# Substitutions in a nanobody against ribosomal protein bS20

The target is bS20, a protein of the bacterial small ribosomal subunit. The site is a largely helical surface where lysines and arginines surround a hydrophobic patch.

Target sequence: MPHIPVHPSAEKRHRQSEKRYAHNHAIKSRAHTAVKQALEAIGGTDRAAAELAMREAEKVLSKAASKGTIPRNTVSRRISRIAIRFHKAHGAAEA

Starting nanobody (VHH): QVQLVESGGGLVQPGGSLRLSCAASGFTVSDYTMGWFRQDPGKEREFVAALDSDFDVIAYADSVKGRFTISRDNAKNTLYLQMNNPKPEDTAVYYCARDKDRYGLTNIASYAYWGQGTQVTVSS

Here is the predicted structure of the unmutated complex.
Amino acid sequence: MPHIPVHPSAEKRHRQSEKRYAHNHAIKSRAHTAVKQALEAIGGTDRAAAELAMREAEKVLSKAASKGTIPRNTVSRRISRIAIRFHKAHGAAEA
Amino acid sequence: QVQLVESGGGLVQPGGSLRLSCAASGFTVSDYTMGWFRQDPGKEREFVAALDSDFDVIAYADSVKGRFTISRDNAKNTLYLQMNNPKPEDTAVYYCARDKDRYGLTNIASYAYWGQGTQVTVSS
């Protein structure tokens, strides 16, 4: 890296970029984990646990969209696909 | 017309490696949740690994985590199970399976289509 900061503002921008990268990575990791937990719960037999896990995944995904970490269109699509899986697995059981 | 054909099984030494293949026809593997299951003689079929199509989420049974890797090759419409550091306890018939309606991951009841199986034997 040839950049050697000669001004405090340049070094400040670099430090803030590193913090933002770490923060965004954590948000994406939590979203991935929440989706995995929702899919595993939906595949089980406990409808209440599956619904709770689905709502948690929606919450984490919505937060990622609000913070700009994951594009809103991507979040909307993922939430919709999780809900479709939930209804296929547990909605038909009502009949 | 959905068909799943497993191959690559055989005899392997503990600590070695083996790669199982599952050639699919009648559907596109990337459109469905796919899984590997195995069955010991006289026992029930058990979950090994699954790969979700929508989110690329992967799940493994605790007994194989860190040793087995599930993957797919979309151009060949083929699912794989890379078996590293196999143990005698991994001896079983291994089955490739496709999810019925894209609603499960680890739950065997969600899988509707099954291959014929391929025998893996880990020498003791």
């Amino acid at each position: 890296m040839p950049h050697i900061p000669v001004h405090p503002s340049a070094e400040k921008r670099h430090r803030q970029s590193e913090k933002r990268y770490a923060h965004n990575h954590a948000i994406k990791s939590r979203a991935h984990t929440a989706v995995k937990q929702a899919l595993e719960a939906i595949g089980g037999t406990d409808r209440a646990a599956a619904e709770l896990a689905m709502r948690e995944a929606e919450k984490v995904l919505s937060k990622a969209a609000s913070k700009g970490t994951i594009p809103r269109n991507t979040v909307s699509r993922r939430i919709s696909r999780i809900a479709i899986r939930f209804h296929k697995a547990h909605g038909a059981a009502e009949a | 017309q959905v068909q799943l054909v497993e191959s690559g099984g055989g005899l392997v030494q503990p600590g070695g490696s083996l790669r199982l293949s599952c050639a699919a026809s009648g559907f596109t593997v990337s459109d469905y949740t796919m899984g590997w299951f195995r069955q010991d003689p006289g026992k029930e079929r058990e979950f090994v690994a699954a790969l979700d199509s929508d989110f690329d989420v992967i799940a493994y049974a605790d007994s194989v985590k860190g040793r087995f890797t599930i993957s797919r090759d979309n151009a060949k419409n083929t699912l794989y199970l890379q078996m590293n550091n196999p143990k005698p306890e991994d001896t079983a018939v291994y089955y490739c399976a496709r999810d019925k309606d894209r609603y499960g991951l680890t739950n065997i009841a969600s899988y509707a289509y099954w291959g014929q199986g391929t025998q893996v034997t880990v020498s003791s």

All structures and outcomes here come from model predictions rather than experiments. Residues are numbered sequentially along each chain, not by an antibody scheme.

At the start, the binder's CDR2 loop lays Phe55 against target Val35, Leu39, Arg78, Arg81, Ile82 and Arg85, while its Asp52 and Asp54 form salt bridges with target Arg85. CDR3 reaches target Leu39, Gly43, Arg85 and Lys88. Each mutant is made from, and compared with, the best binder so far, called the incumbent.

## 1. D54E and Y103K

With D54E and Y103K, predicted affinity for the target increases greatly. In CDR2, Glu54 keeps the salt bridge to target Arg85 and adds one to Arg81, plausibly through its longer reach. In CDR3, Lys103 touches target Ala89 as well as Lys88. Binder Asp101 now pairs with target Lys88, although binder Arg102 loses its backbone hydrogen bond to target Arg85 and sits near that like charge. Both substitutions are carried forward.

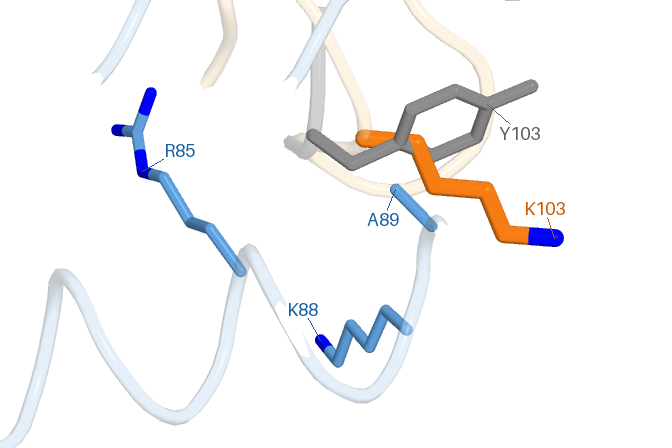
Y103K is shown with the old side chain in gray, the new one in orange, and target Arg85, Lys88 and Ala89 in blue. Dashes in these pictures mark polar contacts in a single prediction; some don't hold up in repeat predictions, and the text doesn't count them.

## 2. R102L and G104L

Once the binder acquires R102L and G104L, the complex is expected to be more stable. Leu102 only grazes target Lys88, but it removes a positive charge from beside target Arg85, probably easing repulsion. Leu104 rests on target Ala89, where glycine offered no side chain. Binder Lys103 gains a backbone hydrogen bond to target Arg85, while binder Asp101 loses its salt bridge. This mutant becomes the incumbent.

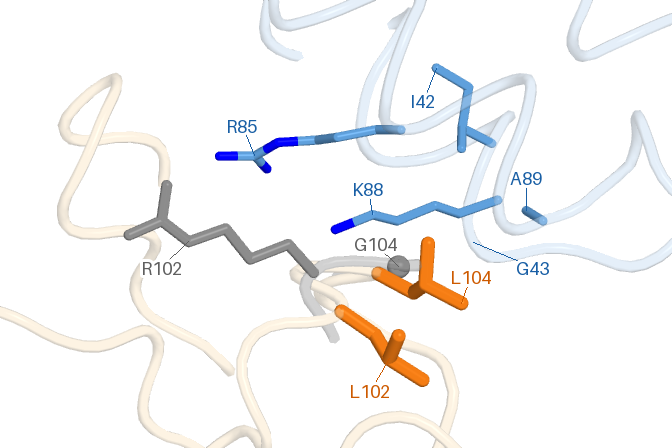
G104L and R102L are shown with target Ile42, Gly43, Arg85, Lys88 and Ala89.

## 3. V57L and L102F

V57L with L102F appears highly detrimental to predicted binding. In CDR2, Val57 lies against target Lys36 and Leu39, whereas the longer leucine leaves Leu39 and adds His32 and Val35. Binder Leu105 also loses target Leu39, and binder Ala59 loses its contact with target Glu40. Phe102 stays peripheral, so poorer coverage of Leu39 is a plausible cause. The incumbent stands.

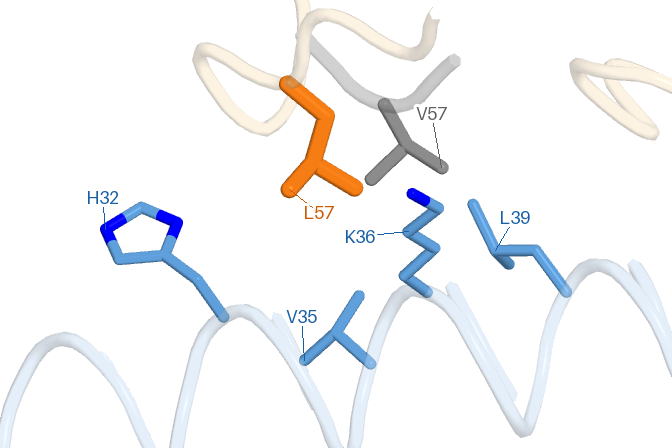
V57L is shown with target His32, Val35, Lys36 and Leu39.

## 4. K103F and T106S

According to the prediction, the K103F and T106S mutant binds far worse than the incumbent. Phe103 still leans on target Arg85 but lacks the backbone hydrogen bond, and Ser106 gives up threonine's faint contacts with target Glu40, Gly43 and Gly44. Binder Leu104 moves from target Ala89 to Ile42 and Gly43, suggesting that CDR3 settles differently. Neither substitution is kept.

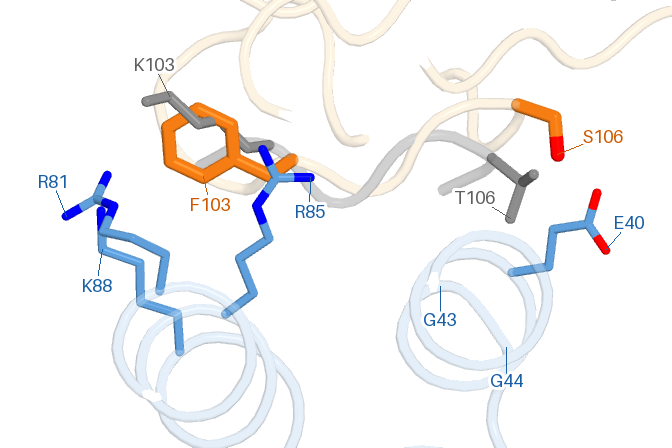
K103F and T106S are shown with target Glu40, Gly43, Gly44, Arg81, Arg85 and Lys88.

## 5. D101W and K103G

For the D101W and K103G mutant, the computed strength of binding shrinks. Trp101 lies against target Lys88, replacing a backbone hydrogen bond made by Asp101. Gly103 retains the backbone bond to target Arg85 but has no side chain to lay against it. That lost packing, or glycine's flexibility, may contribute, and the incumbent remains.

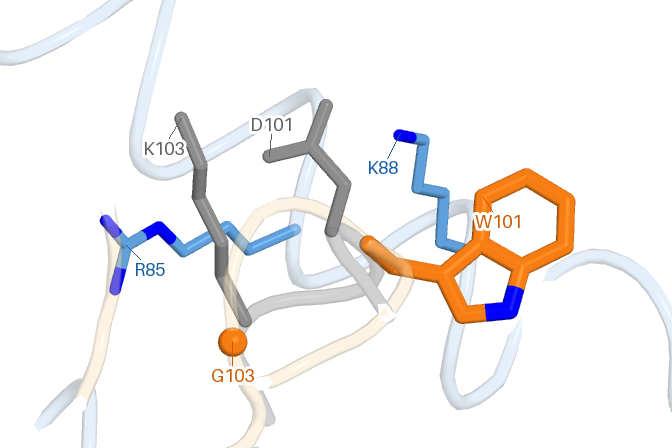
K103G and D101W are shown with target Arg85 and Lys88.

## 6. F55Y and A59L

Carrying F55Y and A59L, the binder is predicted to attach with about equal firmness. Tyr55 covers most of the same patch as phenylalanine, losing target Arg81 but hydrogen bonding to the backbone of Arg78. Leu59 reaches target Lys36 in addition to Glu40. The new contacts bring no clear net gain, and the pair is not carried forward.

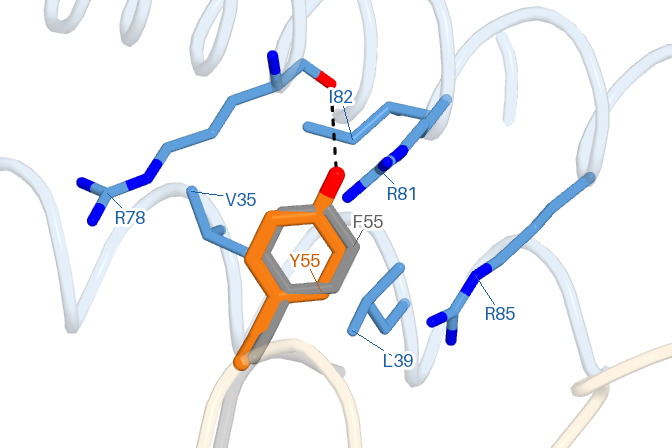
F55Y is shown with target Val35, Leu39, Arg78, Arg81, Ile82 and Arg85.

## 7. D52N and F55H

With D52N and F55H, predicted affinity decreases sharply. The mutant cannot be placed reliably on the target, so its contacts are unknown. Asn52 lacks the charge that paired with target Arg85, and His55 offers a smaller, more polar ring to target Val35, Leu39 and Ile82. Either could be responsible, and both are dropped.

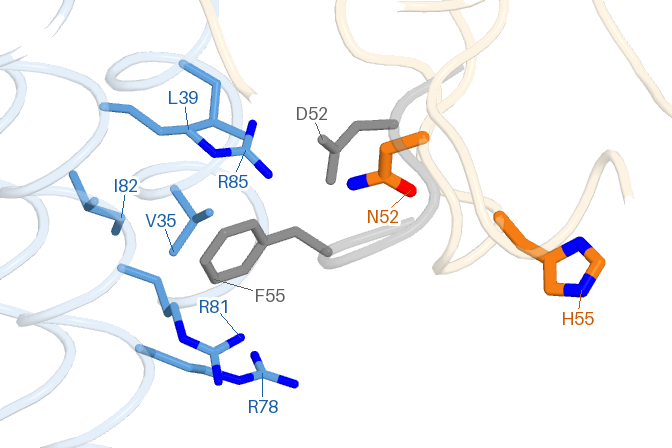
F55H and D52N are laid onto the earlier design's pose beside target Val35, Leu39, Ile82 and Arg85.

## 8. D56N and I58D

If the binder acquires D56N and I58D, the modelled complex is about as stable as before. Binder residue 56 only brushes target His32 in either form. Asp58 keeps the backbone hydrogen bond to target Lys36 and adds a salt bridge, which may barely repay the cost of shedding water from the two charges. The incumbent is unchanged.

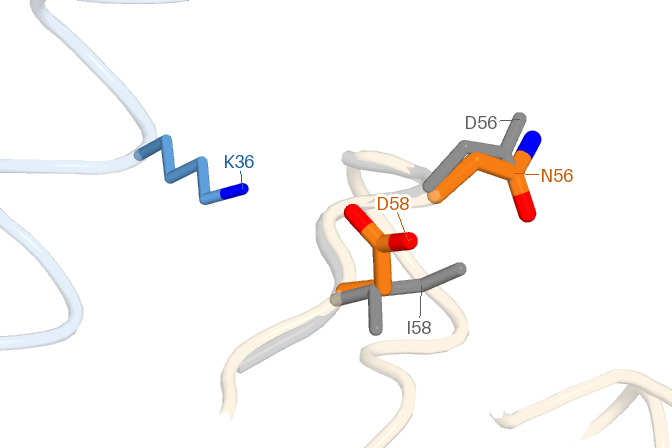
I58D and D56N are shown with target Lys36.

## 9. I58H and L105V

I58H with L105V appears beneficial to predicted binding. His58 in CDR2 makes the same backbone hydrogen bond to target Lys36 as isoleucine, and Val105 in CDR3 meets target Leu39 as leucine does. These contacts do not explain the gain or show which substitution supplies it. The mutant becomes the incumbent.

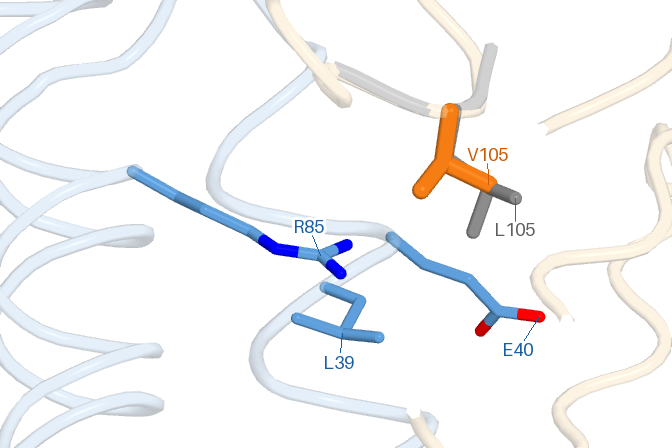
L105V is shown with target Leu39, Glu40 and Arg85.

## 10. F55Y and D101S

The prediction has the F55Y and D101S mutant binding far worse than the incumbent, with no dependable placement. Tyr55 is tolerated in mutant 6, which casts suspicion on removing an acid near target Lys88. However, binder Asp101 hardly touches that lysine in the incumbent, and the two mutants differ elsewhere too, so the cause is unsettled. Neither substitution is kept.

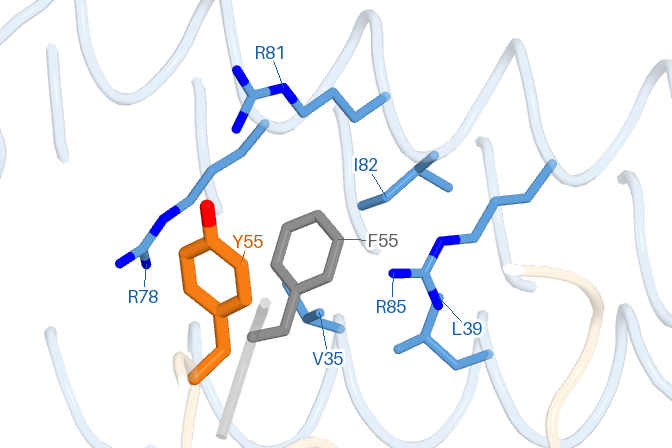
F55Y is laid onto the earlier design's pose among target Val35, Leu39, Arg78, Arg81, Ile82 and Arg85.

## 11. D52Y and L104V

For the D52Y and L104V mutant, the expected strength of binding shrinks greatly, and no trustworthy arrangement emerges. Tyr52 puts a bulky neutral ring where aspartate touches target Leu39 and pairs with Arg85. Val104 may be too short to match leucine's contacts with target Arg85 and Ala89. The incumbent stays.

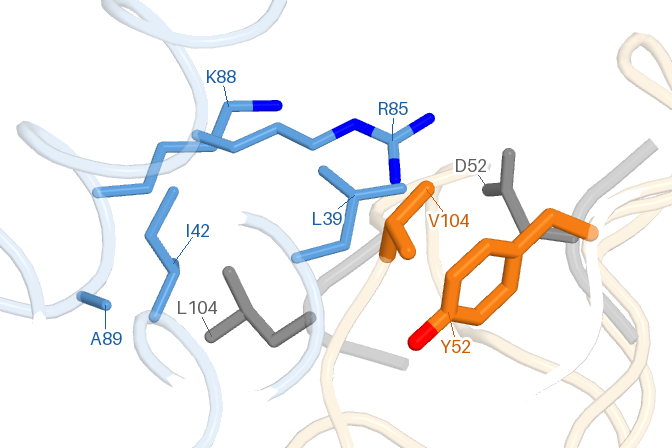
L104V and D52Y are laid onto the earlier design's pose near target Leu39, Arg85 and Ala89.

## 12. V57I and T106G

Carrying V57I and T106G, the binder is expected to attach much less firmly. Ile57 preserves valine's contacts with target Lys36 and Leu39 and adds His32. Gly106 loses both threonine's packing against target Glu40 and its hydrogen bond to that residue's backbone. This loss is the likelier explanation, though it is not tested alone. Both substitutions are discarded.

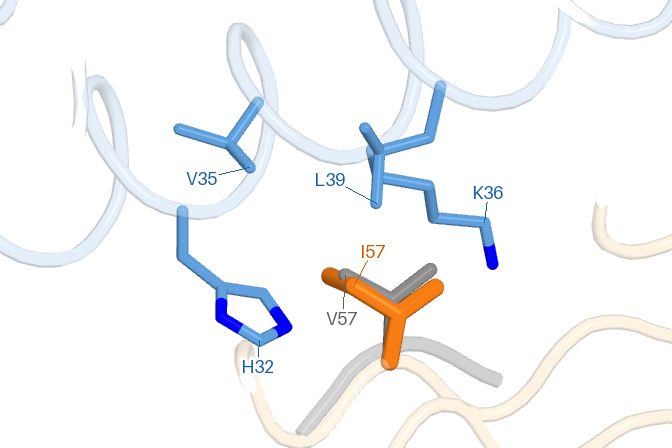
V57I is shown with target His32, Val35, Lys36 and Leu39.

## 13. D52G and L102S

With D52G and L102S, computed affinity falls steeply, and the binder's position is uncertain. Binder Leu102 has little target contact to lose, whereas Gly52 cannot replace aspartate's salt bridge to target Arg85 or its packing against Leu39. Together with mutants 7 and 11, this suggests that the acid matters. The incumbent holds.

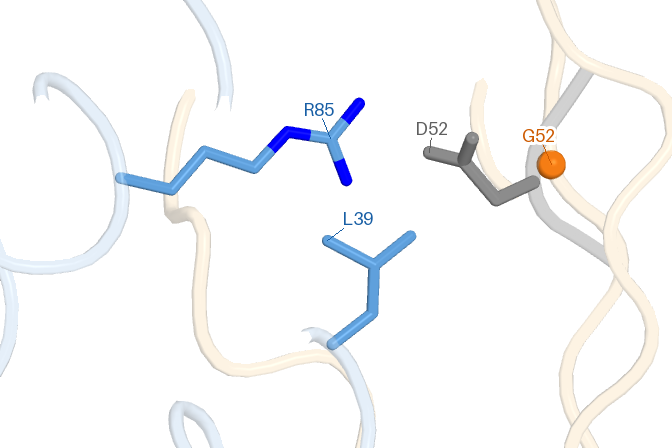
D52G is laid onto the earlier design's pose beside target Leu39 and Arg85.

## 14. K103E and N107S

Assuming the binder acquires K103E and N107S, the complex is predicted to be far less stable, and its geometry is unresolved. In the incumbent, Lys103 lies along target Arg85, and Asn107 hydrogen bonds to the backbone of target Gly43. Serine may fall short of that bond. An added acid might seem suited to this basic surface, yet it does not rescue the pair, which is dropped.

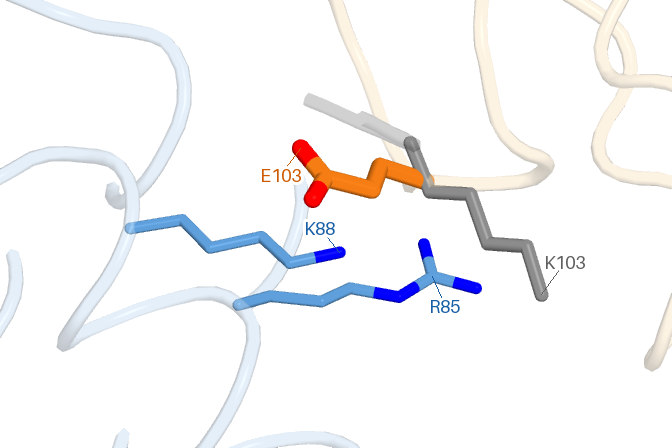
K103E is laid onto the earlier design's pose beside target Arg85 and Lys88.

## 15. F55L and V105L

F55L with V105L appears detrimental to modelled binding. Leu55 retains most of the ring's contacts but loses target Arg81, as does the salt bridge from binder Glu54. Binder Val57 slides from target Lys36 and Leu39 to His32 and Val35, while the restored Leu105 still touches target Leu39. Leucine at position 55 may seat CDR2 less well, though the reversion could also contribute. The incumbent remains.

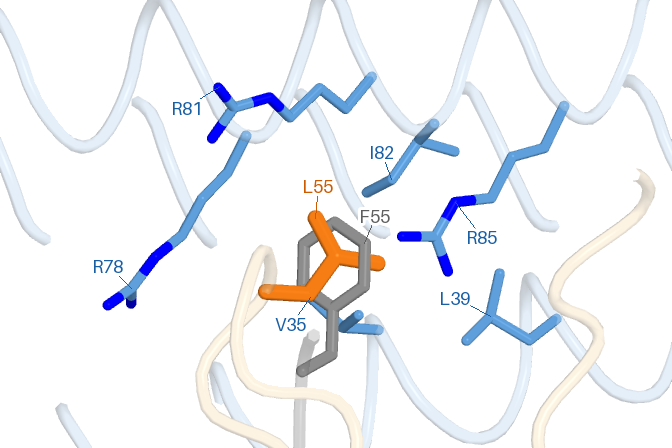
F55L is shown with target Val35, Leu39, Arg78, Arg81, Ile82 and Arg85.

## 16. L102Y and L104R

According to the prediction, the L102Y and L104R mutant binds much worse than the incumbent. Tyr102 merely skims target Arg85. Arg104 trades leucine's packing against target Arg85 and Ala89 for contact with Gly43 and a hydrogen bond to the Ala89 backbone. Binder Lys103 also loses its backbone bond to target Arg85. A positive charge may be unwelcome near that arginine, and neither substitution is kept.

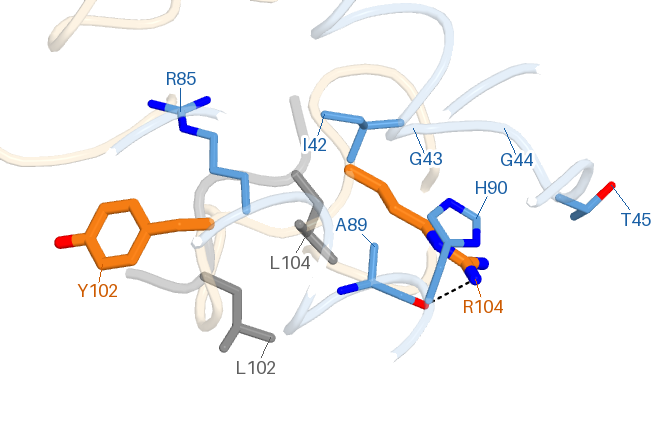
L104R and L102Y are shown with target Ile42, Gly43, Arg85, Ala89 and His90.

## 17. E54Y and F55Q

For the E54Y and F55Q mutant, predicted binding strength drops sharply, leaving no credible model of the contacts. Tyr54 cannot form glutamate's salt bridges with target Arg81 and Arg85, and Gln55 brings a polar amide to the hydrophobic patch. Either loss could loosen CDR2. The incumbent stands.

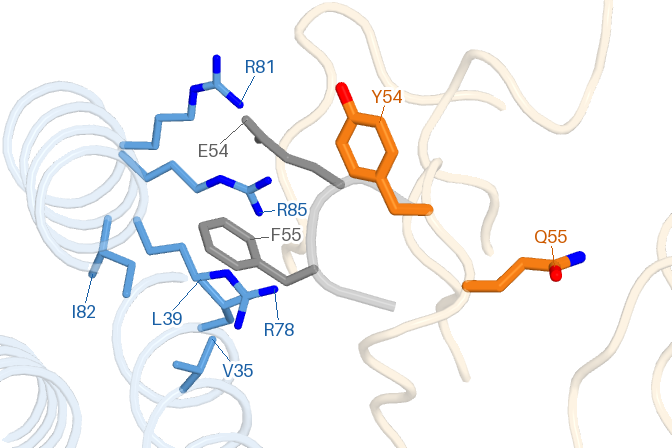
F55Q and E54Y are laid onto the earlier design's pose near target Val35, Leu39, Arg81, Ile82 and Arg85.

## 18. F55N and V57T

Carrying F55N and V57T, the binder is predicted to attach far less firmly, with no reliable orientation. Asn55 replaces the ring with a small amide, and Thr57 swaps a methyl group for a hydroxyl. Both original side chains cover target Leu39, which probably suits nonpolar partners better. Neither substitution is carried forward.

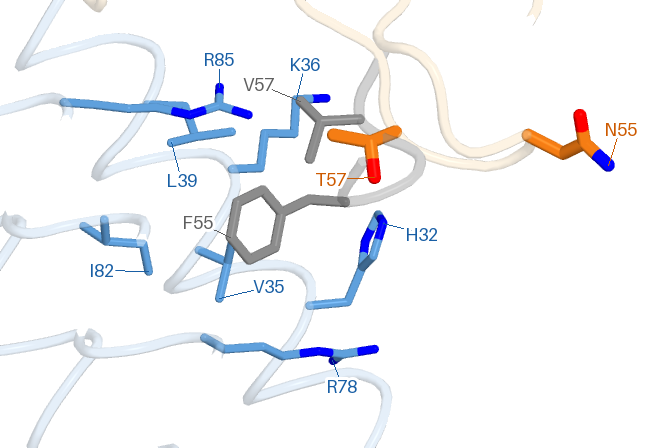
F55N and V57T are laid onto the earlier design's pose near target Val35, Lys36, Leu39 and Ile82.

## The resulting design

The best design overall is mutant 9, which carries D54E, I58H, R102L, Y103K, G104L and L105V. It is predicted to bind far better than the start, with moderate confidence in the modelled interface.

Final sequence: QVQLVESGGGLVQPGGSLRLSCAASGFTVSDYTMGWFRQDPGKEREFVAALDSEFDVHAYADSVKGRFTISRDNAKNTLYLQMNNPKPEDTAVYYCARDKDLKLVTNIASYAYWGQGTQVTVSS

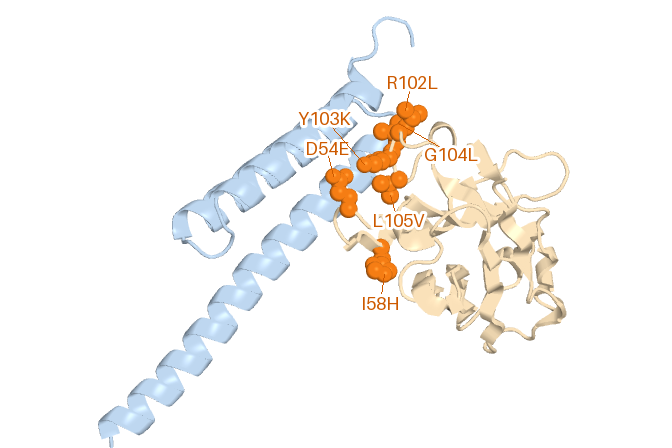
The whole final complex has the target in pale blue, the binder in pale orange, and side chains that differ from the start as orange spheres.

## What this target wants from a binder

Substitutions come in pairs throughout, so preferences at single positions are inferences. In CDR2, the predictions favor a hydrophobic center beside acids. Binder Phe55 covers target Val35, Leu39 and Ile82, with binder Val57 alongside, while the binder's Asp52 and Glu54 engage target Arg85, and Glu54 also reaches target Arg81. Binder position 58 holds target Lys36 through its backbone and accepts varied side chains.

In CDR3, the predictions favor the binder's Leu102 in place of arginine, Lys103 along target Arg85, nonpolar Leu104 against target Ala89, and compact Val105 on target Leu39. The binder's polar Thr106 and Asn107 hydrogen bond to the target backbone at Glu40 and Gly43.

The predictions disfavor removing the binder's acids at 52 and 54, and possibly 101, placing histidine or an amide at 55, shortening Thr106, or putting arginine at 102 or 104. Tyrosine at 55 is tolerated in only one of two settings, and every mutant that replaces Val57 or Lys103 fares worse. Extra contacts at the rim seem to count for less than keeping target Leu39 covered and target Arg85 engaged.